# Minibinder mutations against nucleoid-associated protein CMQ51_06475

The target was nucleoid-associated protein CMQ51_06475, from unclassified Gammaproteobacteria.

Target sequence: MKELGKMLRQAKEMQNNVKNTQKELEKTIINAESKNGFIKLEISCSHKIKSISIEDESLQDKIQLEKCFIEAFNDANKKIDKETKSKMSGVAGGILPPNFKLPF

Starting binder: HISKKEYKRILLILLSKVRKIISKIERKLKIKKRISSQIILHGTMVLAEKTEKLIIKAYNEVKNGVKVSNEEMILNIEEASEIENILQSFVDLA

The predicted pose of the binder on its target:
């Protein structure tokens, strides 16, 4: 049955697409920061933190420091989600129906 | 070499495995909220449903007396089994 062979090729193609996109996400570095720029993060789209930079000005007040970290990580999460959606949207390309709408 | 009786039995085993994967995907879609998991699970569901239909078609062809060579029976089992393994790997990854 040639239809099963075609389905197997589609499954393998999706497998390769997912694998390649995951490798791309591991290599994709997001630059995130607090609103004032006092805390800066380098973080991969695979959620590995590569570096943290803290300006001395942010050390003046514990509450301000905590706020800046929250802002920086929230900025990172927003940027990672956007990049992940962009890179992952095509991995099941020819498999999903033309009008399929992802719920996120 | 396999008999038609053995072929049909193996197809029913594979059908059962694919249906279990479909059920697992349905449950995971309610739990897994990450964008990557949702994309993988939806793509996997479409593949699983198409594979289910093709296994049913292969079973019905033999049941209805359509000629199927021993080579084609072996190939169908191998391809369906390989697809099932890939589907399971997507579910595990998600």
């Amino acid at each position: 049955m040639k239809e099963l062979g075609k389905m197997l090729r589609q499954a393998k193609e999706m497998q390769n697409n997912v694998k390649n996109t995951q490798k791309e996400l591991e290599k994709t570095i997001i630059n995130a920061e607090s609103k004032n720029g006092f805390i800066k993060l380098e973080i991969s789209c695979s959620h590995k933190i590569k570096s943290i930079s803290i300006e001395d000005e942010s050390l003046q007040d514990k509450i301000q420091l905590e706020k800046c970290f929250i802002e920086a990580f929230n900025d990172a999460n927003k940027k990672i989600d956007k990049e992940t959606k962009s890179k992952m949207s095509g991995v099941a390309g020819g498999i999903l129906p033309p009008n399929f709408k992802l719920p996120f | 070499h396999i008999s038609k009786k053995e072929y049909k039995r193996i197809l029913l085993i594979l059908l059962s495995k694919v249906r279990k994967i479909i059920s697992k995907i349905e449950r995971k879609l309610k739990i897994k909220k990450r964008i990557s998991s949702q994309i993988i699970l939806h793509g996997t569901m479409v593949l699983a449903e198409k594979t289910e239909k093709l296994i049913i078609k292969a079973y019905n062809e033999v049941k209805n007396g359509v000629k199927v060579s021993n080579e084609e029976m072996i190939l169908n089992i191998e391809e369906a089994s390989e697809i099932e393994n890939i589907l399971q790997s997507f579910v595990d990854l998600a």

All structures and binding effects described here were computed, not measured.

## Candidate 1: E79D

E79D appeared to be neutral for predicted binding. In the binder's third helix, E79 lay against target L4 and L8 and hydrogen-bonded to the backbone of G5. The shorter aspartate kept the charge and all of these contacts, which suggested that the extra reach of glutamate was unnecessary. The starting binder remained the parent sequence, the best design so far and the base for the next mutation.

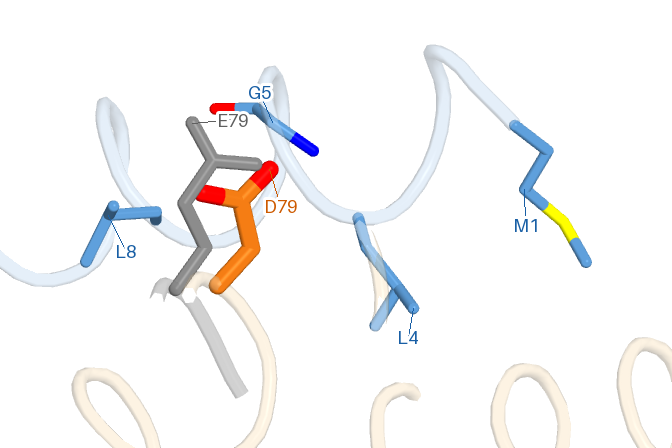
E79D near target M1, L4, G5 and L8, with the old side chain in gray, the new one in orange and target residues in blue. These views use one predicted model apiece and draw its polar contacts as dashes; the text counts only contacts that most of the models share.

## Candidate 2: K50R

Introduced into the parent sequence, K50R produced no net change in predicted binding. The lysine, in the binder's second helix, rested on target M7. Arginine preserved that contact and added a hydrogen bond to the backbone of target I95. The bond may have done little more than replace one with water, and the mutation was not kept.

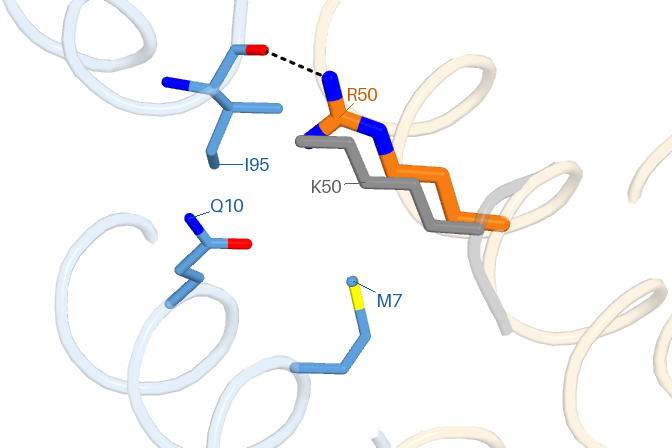
K50R with target M7, Q10 and I95.

## Candidate 3: I86M

Carrying I86M, the design was predicted to bind about as well as the parent sequence. Isoleucine at this third-helix position touched target A11 and Q15, and the longer methionine also reached K12. Nearby, binder F90 picked up target A11. Either hydrophobic side chain seemed adequate, and I86 stayed.

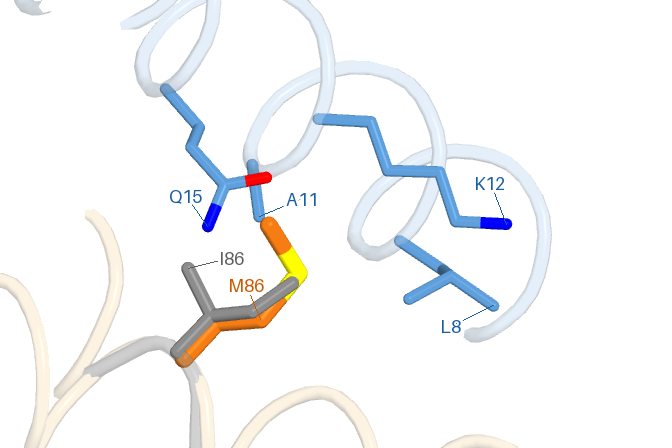
I86M beside target L8, A11, K12 and Q15.

## Candidate 4: I40R

The I40R variant was expected to be just as able to bind the target. In the second helix, I40 sat against target V18 and M88, whereas arginine held only V18. Tolerance of a charged residue beside these nonpolar ones suggested that the site was not tightly buried. The parent sequence was unchanged.

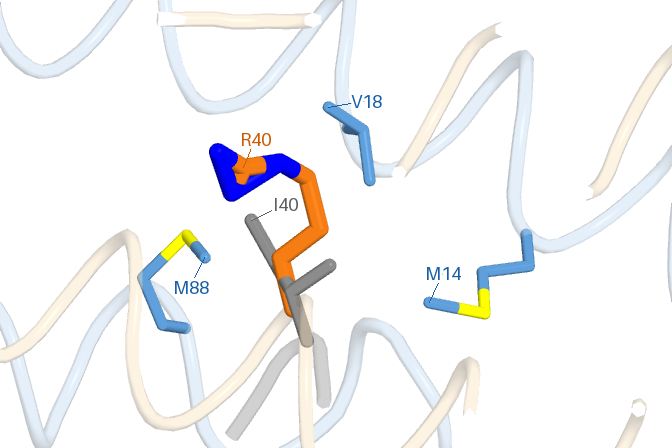
I40R alongside target M14, V18 and M88.

## Candidate 5: S36R

Relative to the parent sequence, S36R strengthened the modelled association with the target. Serine and arginine both contacted target M88 from the second helix, and no new partner appeared to explain the gain. A long side chain might have covered the methionine better, or favored the helix more than serine did. S36R was carried forward in the new parent sequence.

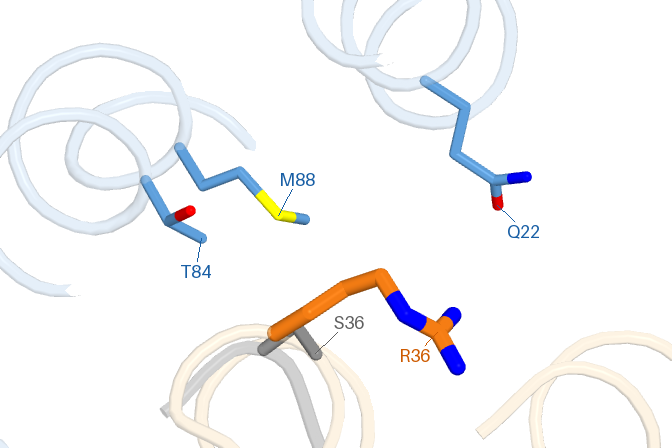
S36R with target Q22, T84 and M88.

## Candidate 6: I35P

With I35P, predicted binding was essentially no different. Binder I35 touched target D81, T84, K85 and F104, and proline retained all but T84. Proline usually disrupts helices, but this position lay at the start of the second helix, where the ring is more easily accommodated. The mutation was not adopted.

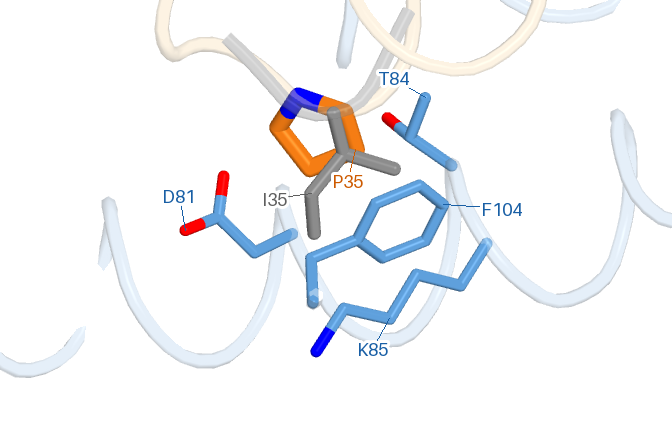
I35P near target D81, T84, K85 and F104.

## Candidate 7: G43F

G43F appeared to give a large boost to predicted binding. Glycine, partway along the second helix, had only grazed target M14, A92, I95 and L96. Phenylalanine settled against target M14, S89, V91, A92, L96, F100 and L102, linking the target's helical surface to its C-terminal loop.

The likely explanation was that the ring filled a mostly hydrophobic pocket that glycine had left empty. Neighboring contacts shifted too: binder V46 gained target F100, binder I40 lost target V18, and binder S89 formed a hydrogen bond with target Q15. G43F joined S36R in the parent sequence.

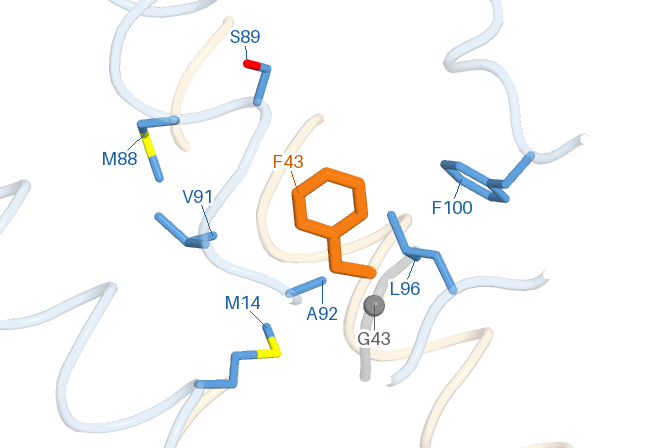
G43F among target M14, M88, S89, V91, A92, L96 and F100.

## Candidate 8: F43Y

Placed in the parent sequence, F43Y produced no net change in computed binding. Tyrosine preserved the contacts of phenylalanine and added a hydrogen bond to the backbone of target S89. That bond may have just repaid the cost of burying a hydroxyl, leaving the shared aromatic ring as the important feature. F43 was retained.

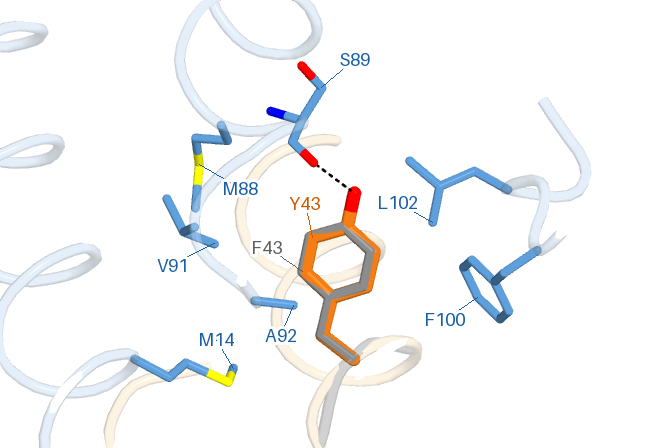
F43Y among target M14, M88, S89, V91, A92, F100 and L102.

## Candidate 9: E61I

With E61I, the design was predicted to be no different a binder from the parent sequence. Glutamate and isoleucine each only brushed target M1 from the far end of the second helix, although binder A58 came into contact with M1 in the variant. The position seemed too peripheral for a hydrophobic residue to help, and E61 stayed.

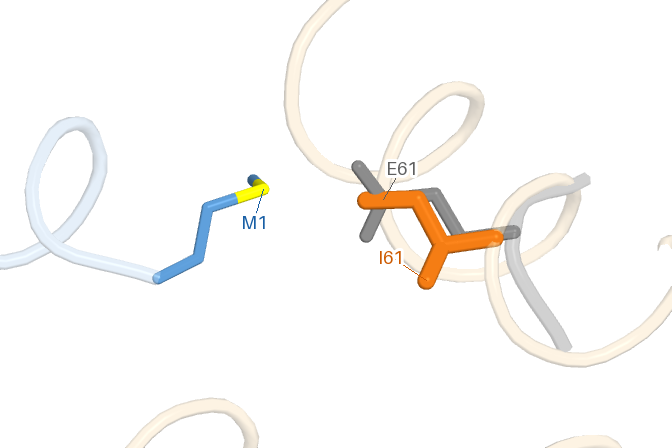
E61I near target M1.

## Candidate 10: I40L

I40L was predicted to leave the binder about as able to bind the target. In the parent sequence, I40 now rested on target M88 alone, and leucine made only glancing contact with M14, V18 and M88. Together with the arginine result, this suggested that close packing at position 40 contributed little. The mutation was set aside.

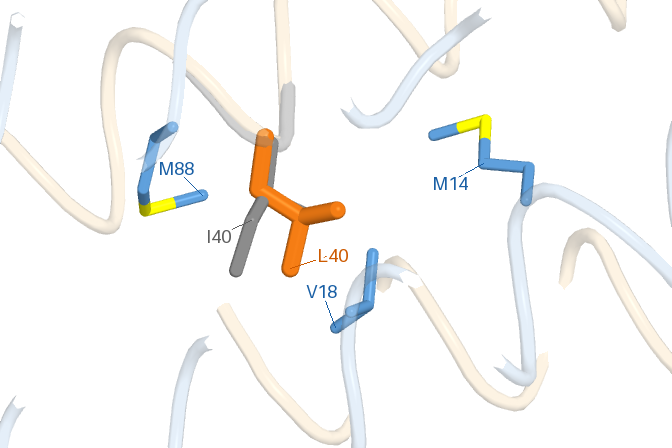
I40L alongside target M14, V18 and M88.

## Candidate 11: E79R

Relative to the parent sequence, E79R did not appreciably alter the modelled association. Arginine gave up the hydrogen bond to the backbone of target G5 but lay along L4, G5 and L8, while binder A80 lost touch with target L4. Neither the negative charge nor the hydrogen bond seemed essential. The parent sequence kept E79.

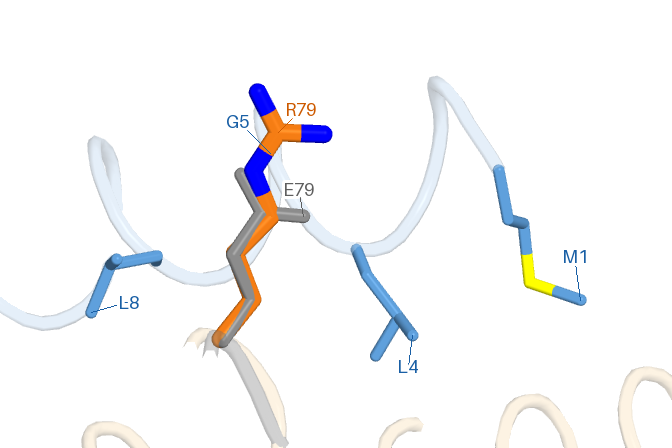
E79R near target M1, L4, G5 and L8.

## Candidate 12: L54I

In this prediction, L54I made binding no different. From the second helix, L54 contacted target M1, E3, L4 and M7. Isoleucine lost M1, which binder A58 picked up, so the target's N-terminus appeared to accommodate the change in branching. L54 remained.

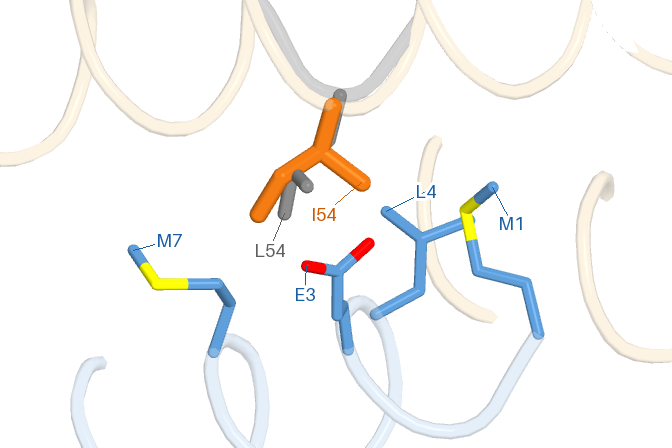
L54I beside target M1, E3, L4 and M7.

## Candidate 13: F43A

F43A appeared to compromise predicted binding. Alanine touched only target M14, giving up the ring's contacts with target S89, V91, A92, L96, F100 and L102. With glycine and alanine both faring worse than phenylalanine, and tyrosine matching it, the pocket seemed to need a bulky occupant. The mutation was rejected.

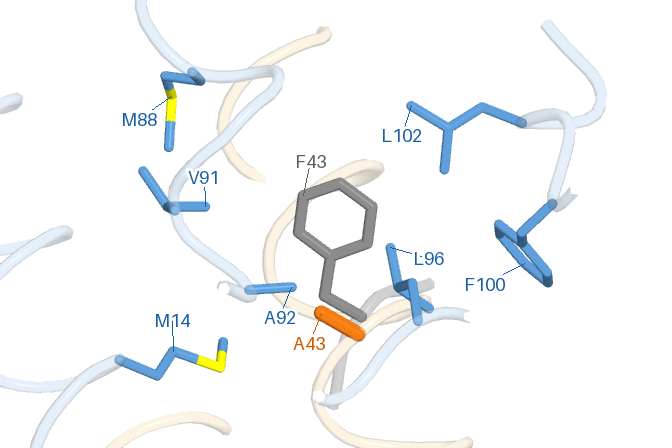
F43A among target M14, M88, V91, A92, L96, F100 and L102.

## Candidate 14: E79K

Introduced into the parent sequence, E79K brought no net change in predicted binding. Like arginine, lysine lay against target L4, G5 and L8 without the backbone hydrogen bond of glutamate. Acidic and basic residues had now performed alike here, perhaps because each could rest on the target's leucines while keeping its charge near solvent. The mutation was not kept.

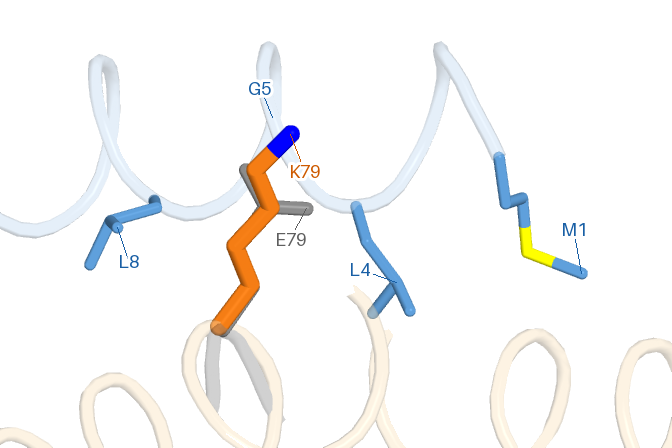
E79K near target M1, L4, G5 and L8.

## Candidate 15: L93K

Carrying L93K, the binder was expected to bind much as the parent sequence did. Leucine, near the end of the third helix, had touched target Q22, while lysine found no lasting partner. The hydrogen bond from binder S89 to target Q15 also disappeared. Both interactions therefore seemed dispensable, and the parent sequence stood.

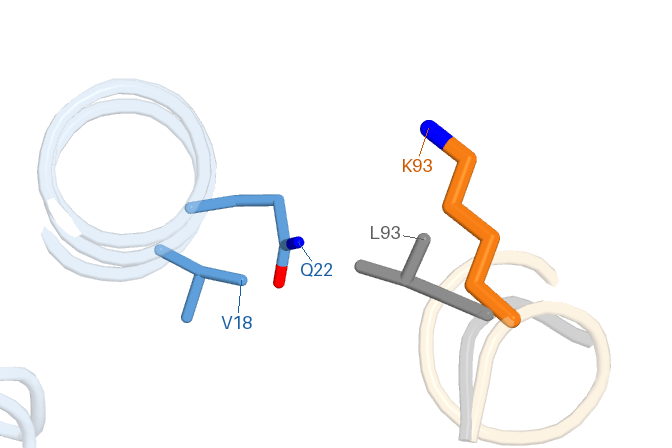
L93K with target V18 and Q22.

## Candidate 16: L54N

The L54N variant was predicted to be roughly as able to bind as the parent sequence. The polar asparagine kept target E3 and L4 but lost M1 and M7. The salt bridge from binder K57 to target E3 also went, as did the hydrogen bond from binder N76 to the backbone of target M1. The contacts did not explain why these losses cost so little, though the target's N-terminus may have been a forgiving part of the interface. L54 was retained.

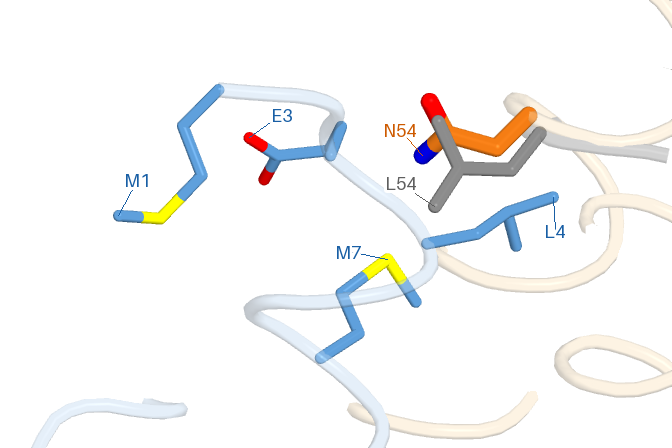
L54N beside target M1, E3, L4 and M7.

## Candidate 17: R36K

Relative to the parent sequence, R36K left the modelled association about the same. Lysine rested on target M88 just as arginine had. The earlier gain over serine thus seemed to reflect something the two shared, such as length, positive charge or helix preference, and not arginine's guanidinium group. R36 stayed.

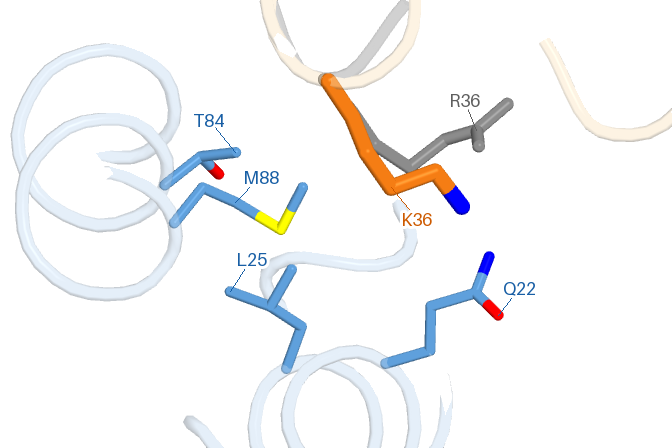
R36K with target Q22, L25, T84 and M88.

## The resulting design

The best design was S36R+G43F. It was predicted to bind far better than the starting binder, and its interface was modelled with confidence.

Final sequence: HISKKEYKRILLILLSKVRKIISKIERKLKIKKRIRSQIILHFTMVLAEKTEKLIIKAYNEVKNGVKVSNEEMILNIEEASEIENILQSFVDLA

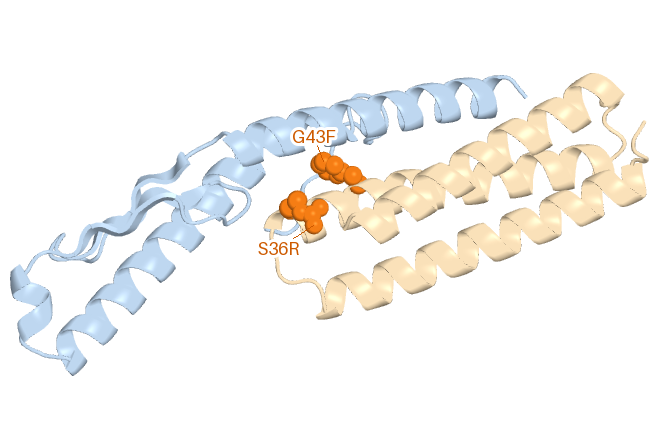
The whole final complex, with the target in pale blue, the binder in pale orange and the side chains that differ from the start as orange spheres.

## What the predictions favored

Above all, the predictions favored an aromatic side chain at binder position 43, filling the pocket lined by target M14, V91, A92, L96, F100 and L102. Phenylalanine and tyrosine served equally. They also favored a long, basic residue, arginine or lysine, at binder position 36 beside target M88.

Around these positions, binder I39, H42, V46 and L47 contacted the target's largely hydrophobic C-terminal loop. Binder I83 and F90 lay along the target's N-terminal helix, where binder E82 formed a salt bridge with target K12. None of these binder residues was mutated, so their importance was inferred from the structure alone.

Binder positions 35, 40, 50, 54, 61, 79, 86 and 93 accepted every substitution tried without a predicted gain, and extra backbone hydrogen bonds at 43 and 50 brought no evident benefit. The choices to avoid, on these predictions, were glycine or alanine at position 43 and serine at position 36.